Target, a pyridoxamine 5'-phosphate oxidase N-terminal domain-containing protein: MKDQTLGSAVRDRLATERIAWLCTLRPDGSPHVTPVWFVFVRDTWWIGAERTSVKLRNVENDARVSLALEGGEAPVVAEGRAKVWHVPPDGSPQPAAGQPAAGAAGPGSAAVPPDVAAAFIAKYDWDATASPPSARGRVLFEVPVGRWLLAGTAQ

Starting nanobody: EVQLLESGGGEVQPGGSLRLSCAASGFIFSTASMSWYRQAPGKQREWVSTISSSGKIFYAESVKGRFTISRDNAKNTLYLQMSSLRAEDTAVYYCAKLGRRRGSGSRPTRAGLYWGQGTLVTVKP

In silico complex, binder last:
Amino acid sequence: MKDQTLGSAVRDRLATERIAWLCTLRPDGSPHVTPVWFVFVRDTWWIGAERTSVKLRNVENDARVSLALEGGEAPVVAEGRAKVWHVPPDGSPQPAAGQPAAGAAGPGSAAVPPDVAAAFIAKYDWDATASPPSARGRVLFEVPVGRWLLAGTAQ
Amino acid sequence: EVQLLESGGGEVQPGGSLRLSCAASGFIFSTASMSWYRQAPGKQREWVSTISSSGKIFYAESVKGRFTISRDNAKNTLYLQMSSLRAEDTAVYYCAKLGRRRGSGSRPTRAGLYWGQGTLVTVKP
């Protein structure tokens, strides 16, 4: 599914638009749709979520997701499978160049990629590498595009 | 309107240094996150570095330790100090910002991403 070519106008929208709609599946298969903050980096959607959110529980049960930008007259819709990144509470995620941080060996504790963090700063003035002191940590969804259902032309 | 004007590109030997500048106007520079991107011939534009309005800095792994981003808010100028240059650094370098518009409730336009014209850096083989 990676052979689809995006036009430059669609890439500009992915860079600049602030809201996407994320569809996840509840355990009973029913749909759940909410607006999210996202960045699009290296053909991958990166989505901010809180650890207590319904969307996290849904993705942990069934990784299939769908994503749409606003503006249905030139729709952008993608499907993929979400991978969950756990951002530890305050002061943790900083891999050295070529080396992981001590005590960060487990899956899901890896540092947020710097291009992704820079994109969230640029779009939202929001530091994705830090969790608020709400004690639960933050999560990001990594959603490589599995396929584009709509890429700027309505059907 | 937003204007970004890059300068400082040129030809350099491997291992050499250059300093790129980006003169900015048409927005409140001190409140913006500013970025450098580059595009090598035949390749997609790639992110190089970002500096936030509060001074938080990020680098692509390929340039970390060799490039230094900085800003001078009094001069509305973004900088990229490049050292230990390699042939793979040959590209057109672009200054960029993501626009935000505040006012009568309007959201930023879809053309709110702004780029300069670019400055060519050539590292001789």

The site joins two mostly helical stretches of the target, R11 to E17 and P114 to T129. In the starting model, the binder's S33, W47, T50 and F58 cover a largely nonpolar patch formed by target P114, A117, A118, I121 and A122. Binder L98 lies against target A15, T16 and K123, while binder K56 and R110 form salt bridges with target D127 and E17, respectively.

All structures and effects on binding here are computed, not measured, and reflect how a structure prediction model judges the interface. Each variant is compared with the parent sequence, the best design up to that point. Numbering is sequential along each chain, with no antibody scheme applied.

## F58L

What does F58L, a smaller hydrophobic side chain in CDR2, do?

It leaves predicted binding about the same, so the parent sequence stays. Leucine keeps the contacts with target A117, A118 and I121 but loses P114. The binder also shifts, bringing its L98 against target A122 and giving its A111 and G112 backbone hydrogen bonds to target D12. These gains may offset the lost packing.

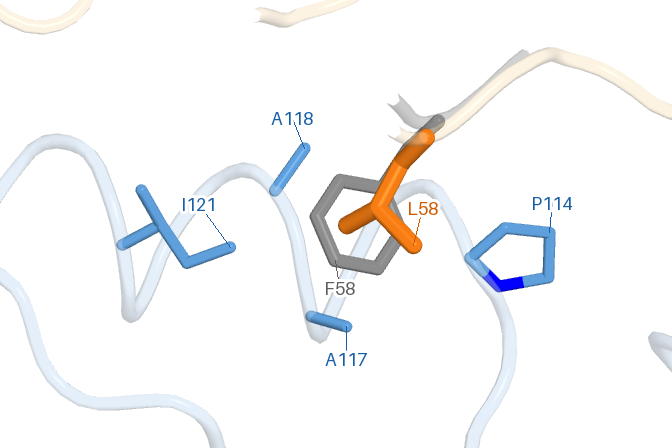
F58L is shown with the old side chain in gray, the new one in orange, and target P114, A117, A118 and I121 in blue. Dashes in these pictures mark polar contacts in a single prediction; a bond that most other predictions lack is treated as absent in the text.

## S53D and R110K

How does S53D in CDR2 fare together with R110K in CDR3?

The variant is predicted to bind far worse and cannot be placed reliably on the target. Binder S53 sits at the edge of target D125, where an aspartate could be repelled. Lysine keeps the charge of R110 but may pair differently with target E17. Either substitution, or both, could be responsible.

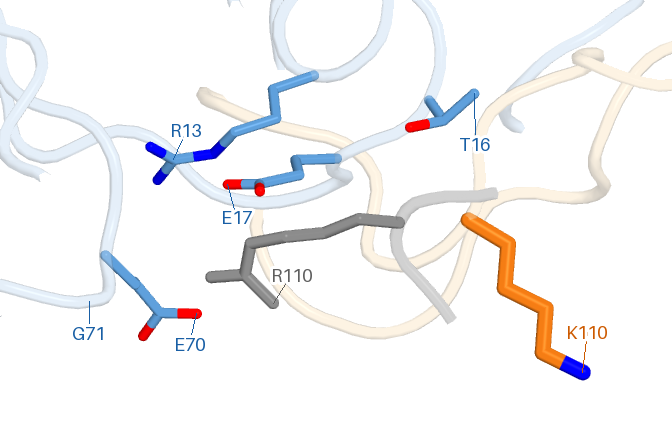
R110K is overlaid on the parent structure near target R13, T16 and E17.

## R100Y

What happens when R100Y puts an aromatic ring in CDR3?

The calculation shows no clear preference, and the substitution is not kept. Binder R100 has no consistent partner on the target, whereas tyrosine rests against target R18 and hydrogen bonds to it. An added contact does not necessarily improve a design.

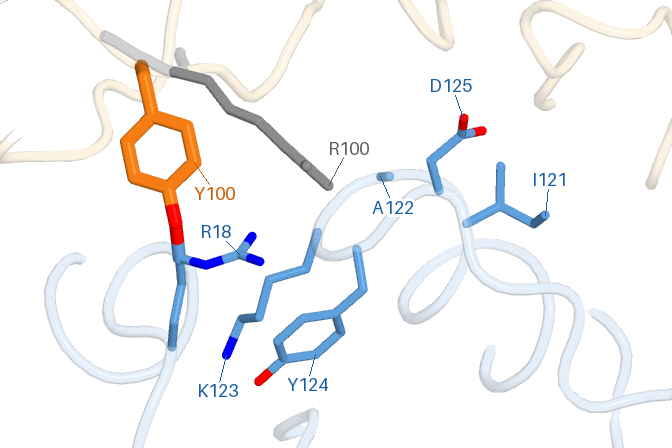
R100Y appears with target R18 and I121 through D125.

## S33G

How does the binder respond to S33G in CDR1?

This substitution is predicted to diminish binding greatly. Binder S33 lies against target A122, and with glycine no dependable binding arrangement emerges. Removing the side chain may leave a gap against the helix or loosen the binder's backbone.

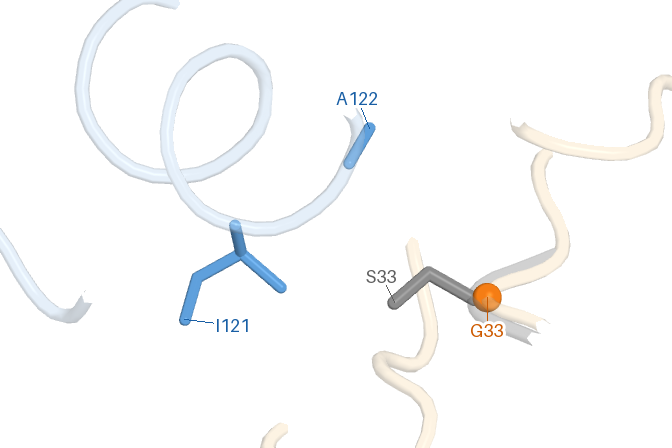
S33G is superimposed on the parent structure beside target I121 and A122.

## L98V and R110N

What comes of pairing L98V with R110N in CDR3?

Predicted binding is essentially unchanged, and neither is retained. Valine trades target A15, T16 and K123 for A122, while binder F58 picks up target T129. Asparagine only grazes target D12, giving up the salt bridge to E17 but also removing a positive charge near target R13. Losses and gains plausibly cancel.

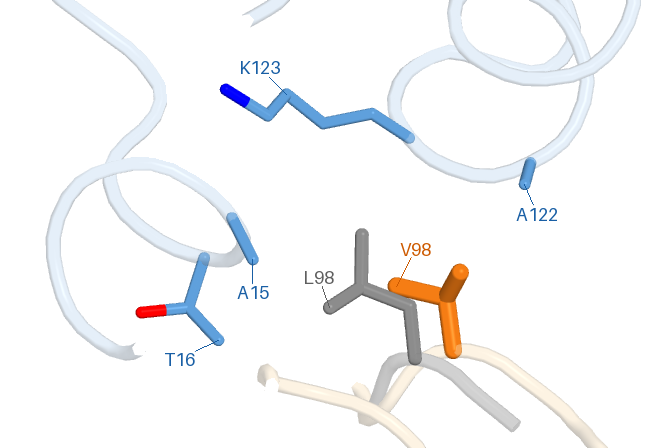
L98V is drawn with target A15, T16, A122 and K123.

## R100G

What is the effect of R100G in CDR3?

It is strongly disfavored by the calculation, which finds no convincing placement for the binder. Contacts do not explain this, since R100 holds nothing steadily. Because tyrosine is tolerated here, loss of charge is a less likely cause than glycine making the loop too flexible.

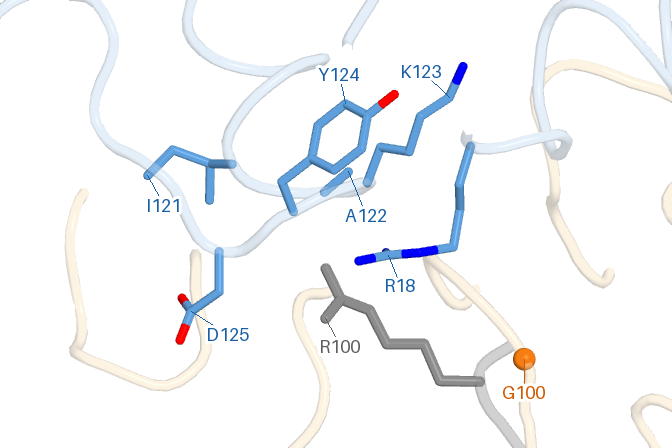
R100G is overlaid on the parent structure with target R18 and I121 through D125.

## F58W

How does F58W, a larger ring in CDR2, compare?

This variant is predicted to bind much worse, and its position on the target becomes uncertain. Phenylalanine fits against target P114, A117, A118 and I121, and the smaller leucine is tolerated. Tryptophan is probably too bulky for this helix face.

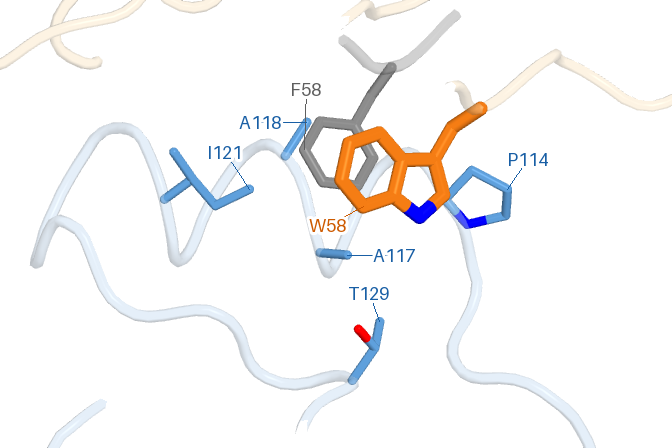
F58W is shown with target P114, A117, A118, I121 and T129.

## F58L and A111N

What if F58L in CDR2 comes with A111N in CDR3?

The pair is predicted to boost binding, and this variant becomes the parent sequence. L58 again covers target A117, A118 and I121, and the binder shifts. Its N111 and G112 make backbone hydrogen bonds to target D12, where A111 previously had no stable contact. Binder T109 also hydrogen bonds to D12, while the salt bridge from binder K56 to target D127 is lost.

F58L alone is neutral and already gives the backbone bonds, so A111N appears to supply the gain in this setting. It may shape the loop so that T109 reaches D12.

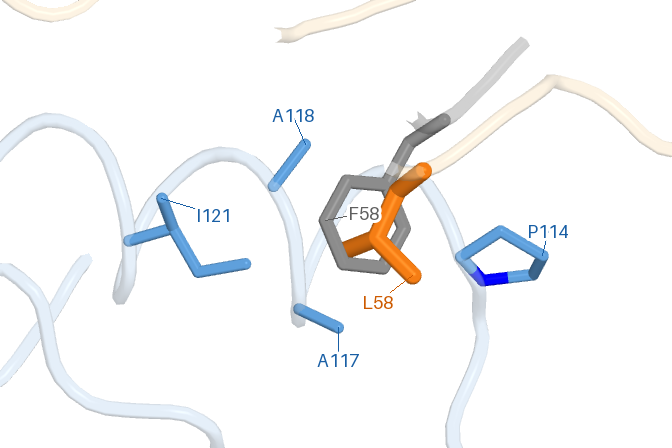
F58L in this double variant appears with target P114, A117, A118 and I121.

## S33G and L98I

What do S33G in CDR1 and L98I in CDR3 do together?

They are predicted to diminish binding sharply, leaving no trustworthy model of the complex. In the parent sequence, S33 meets target A122, and L98 spans target A15, T16, A122 and K123. The earlier result for S33G suggests it could account for the loss, so isoleucine's own effect is unknown.

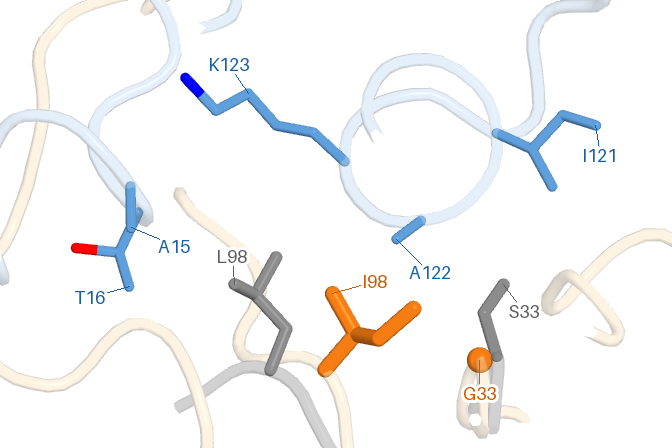
S33G and L98I are superimposed on the parent structure with target A15, T16, I121, A122 and K123.

## T109N

Does T109N, an exchange of polar residues in CDR3, matter?

Yes, the variant is predicted to bind far worse. Threonine's hydrogen bond to target D12 disappears, and asparagine finds no lasting replacement. The salt bridge from binder K56 to target D127 returns without rescuing the design, suggesting that the bond to D12 matters more.

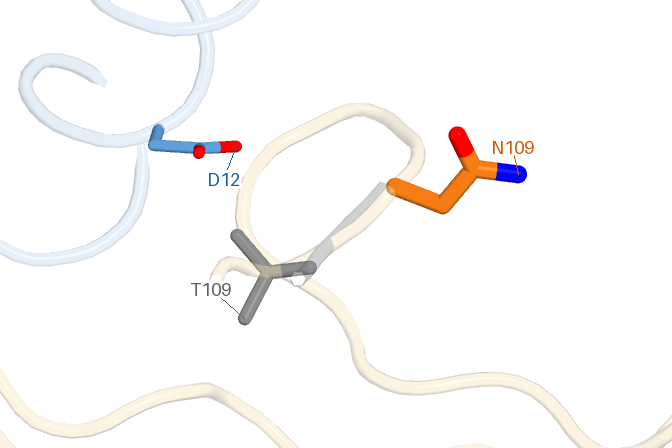
T109N is drawn with target D12.

## R101K

What follows from R101K in CDR3?

The variant is predicted to bind about as well as the parent sequence, which is kept. Arginine lies against target T16 and E17, while lysine makes no persistent contact. That packing seems to contribute little.

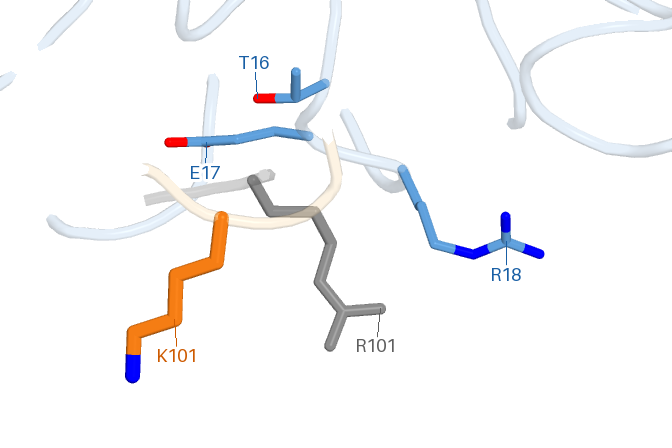
R101K is shown with target T16, E17 and R18.

## A32S

What does adding a hydroxyl through A32S in CDR1 do?

It is favored by the calculation and joins the parent sequence. Neither alanine nor serine contacts the target consistently, so the contacts offer no explanation. Serine might help position the loop beside binder S33.

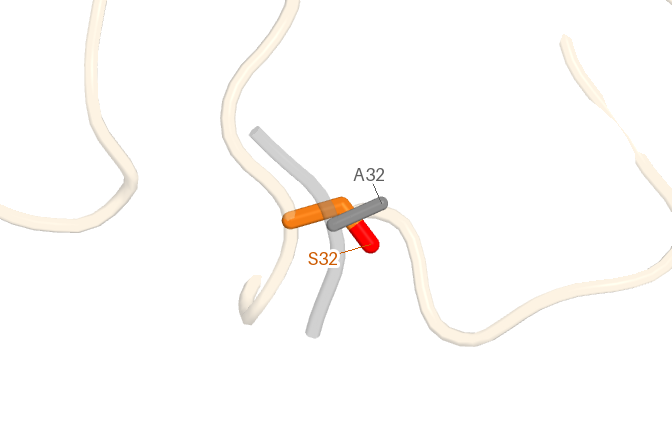
A32S appears with no target residue close enough to draw.

## Y59F and R100L

How do Y59F in CDR2 and R100L in CDR3 fare?

The calculation heavily disfavors them. Either ring at position 59 only brushes target P114, and leucine loses the marginal contact of R100 with target T16. Elsewhere, binder T109 loses its hydrogen bond to target D12. That indirect change may explain the drop, though it cannot be assigned to either substitution.

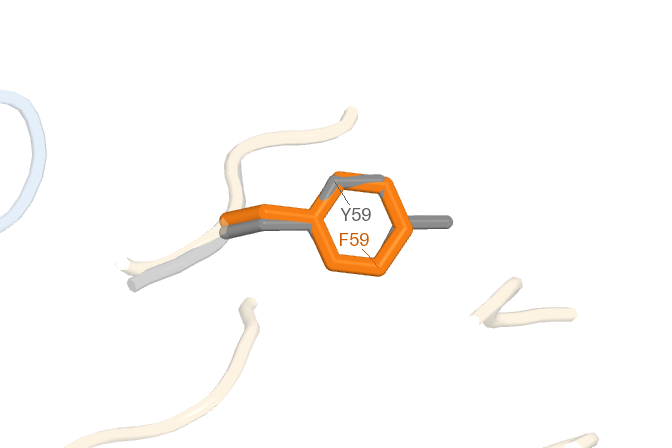
Y59F is shown alone, as no target residue lies near enough to include.

## R110E

What happens when R110E reverses a charge in CDR3?

The variant is predicted to bind worse, so arginine stays. In this parent sequence R110 merely skims target D12, as does the glutamate. A negative charge beside that aspartate is probably unfavorable even without close packing.

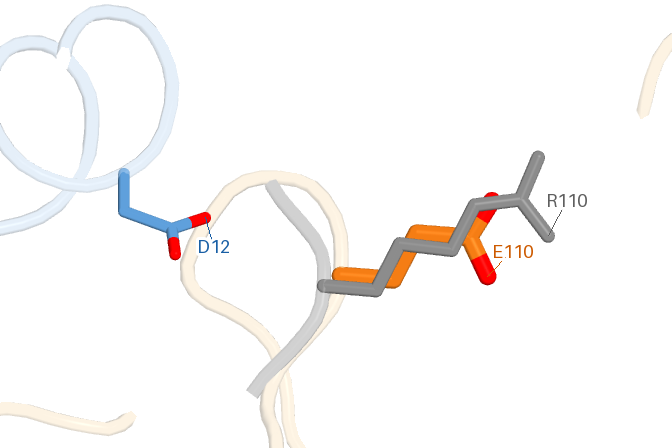
R110E is drawn beside target D12.

## L113Y

What is the effect of L113Y in CDR3?

This variant is predicted to bind better and becomes the parent sequence. Leucine has no regular target contact, whereas tyrosine just reaches target A122. So light a touch hardly explains the gain, and the ring may also support the loop's shape.

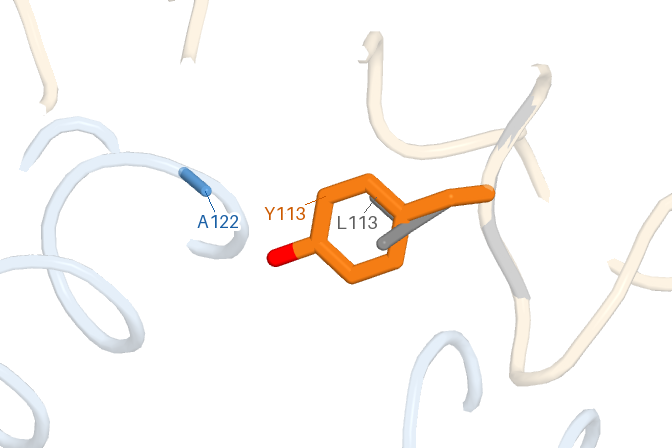
L113Y appears with target A122.

## Which design comes out best?

The design carrying A32S, F58L, A111N and L113Y is predicted to bind far better than the starting nanobody, and its interface is modelled with confidence.

Final sequence: EVQLLESGGGEVQPGGSLRLSCAASGFIFSTSSMSWYRQAPGKQREWVSTISSSGKILYAESVKGRFTISRDNAKNTLYLQMSSLRAEDTAVYYCAKLGRRRGSGSRPTRNGYYWGQGTLVTVKP

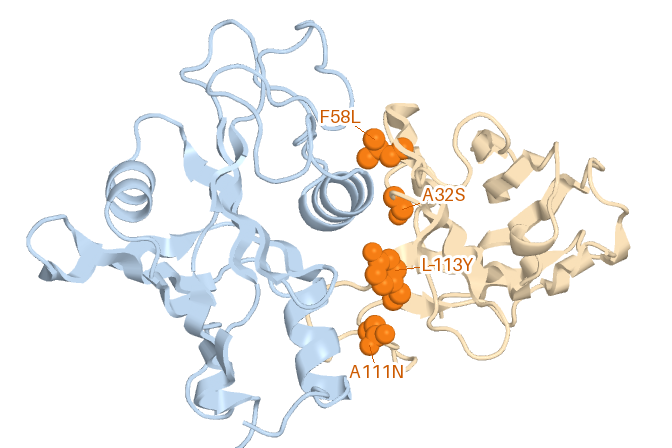
The final complex shows the target in pale blue and the binder in pale orange, with the substituted side chains as orange spheres.

## What does this target want from a binder?

The predictions favor a close fit along the target helix from P114 to K123, supplied by the binder's small S33 and T50 and hydrophobic W47, L58 and L98. Binder K56 adds a salt bridge to target D127 in the final model, though it seems dispensable. They also favor hydrogen bonds to target D12 from binder T109 and the backbone of N111 and G112. Serine at binder position 32 and tyrosine at 113 are preferred despite little direct contact.

The calculation disfavors glycine at binder positions 33 and 100, bulky tryptophan at 58, a negative charge at 110, and substitutions that break the hydrogen bond from binder T109 to target D12.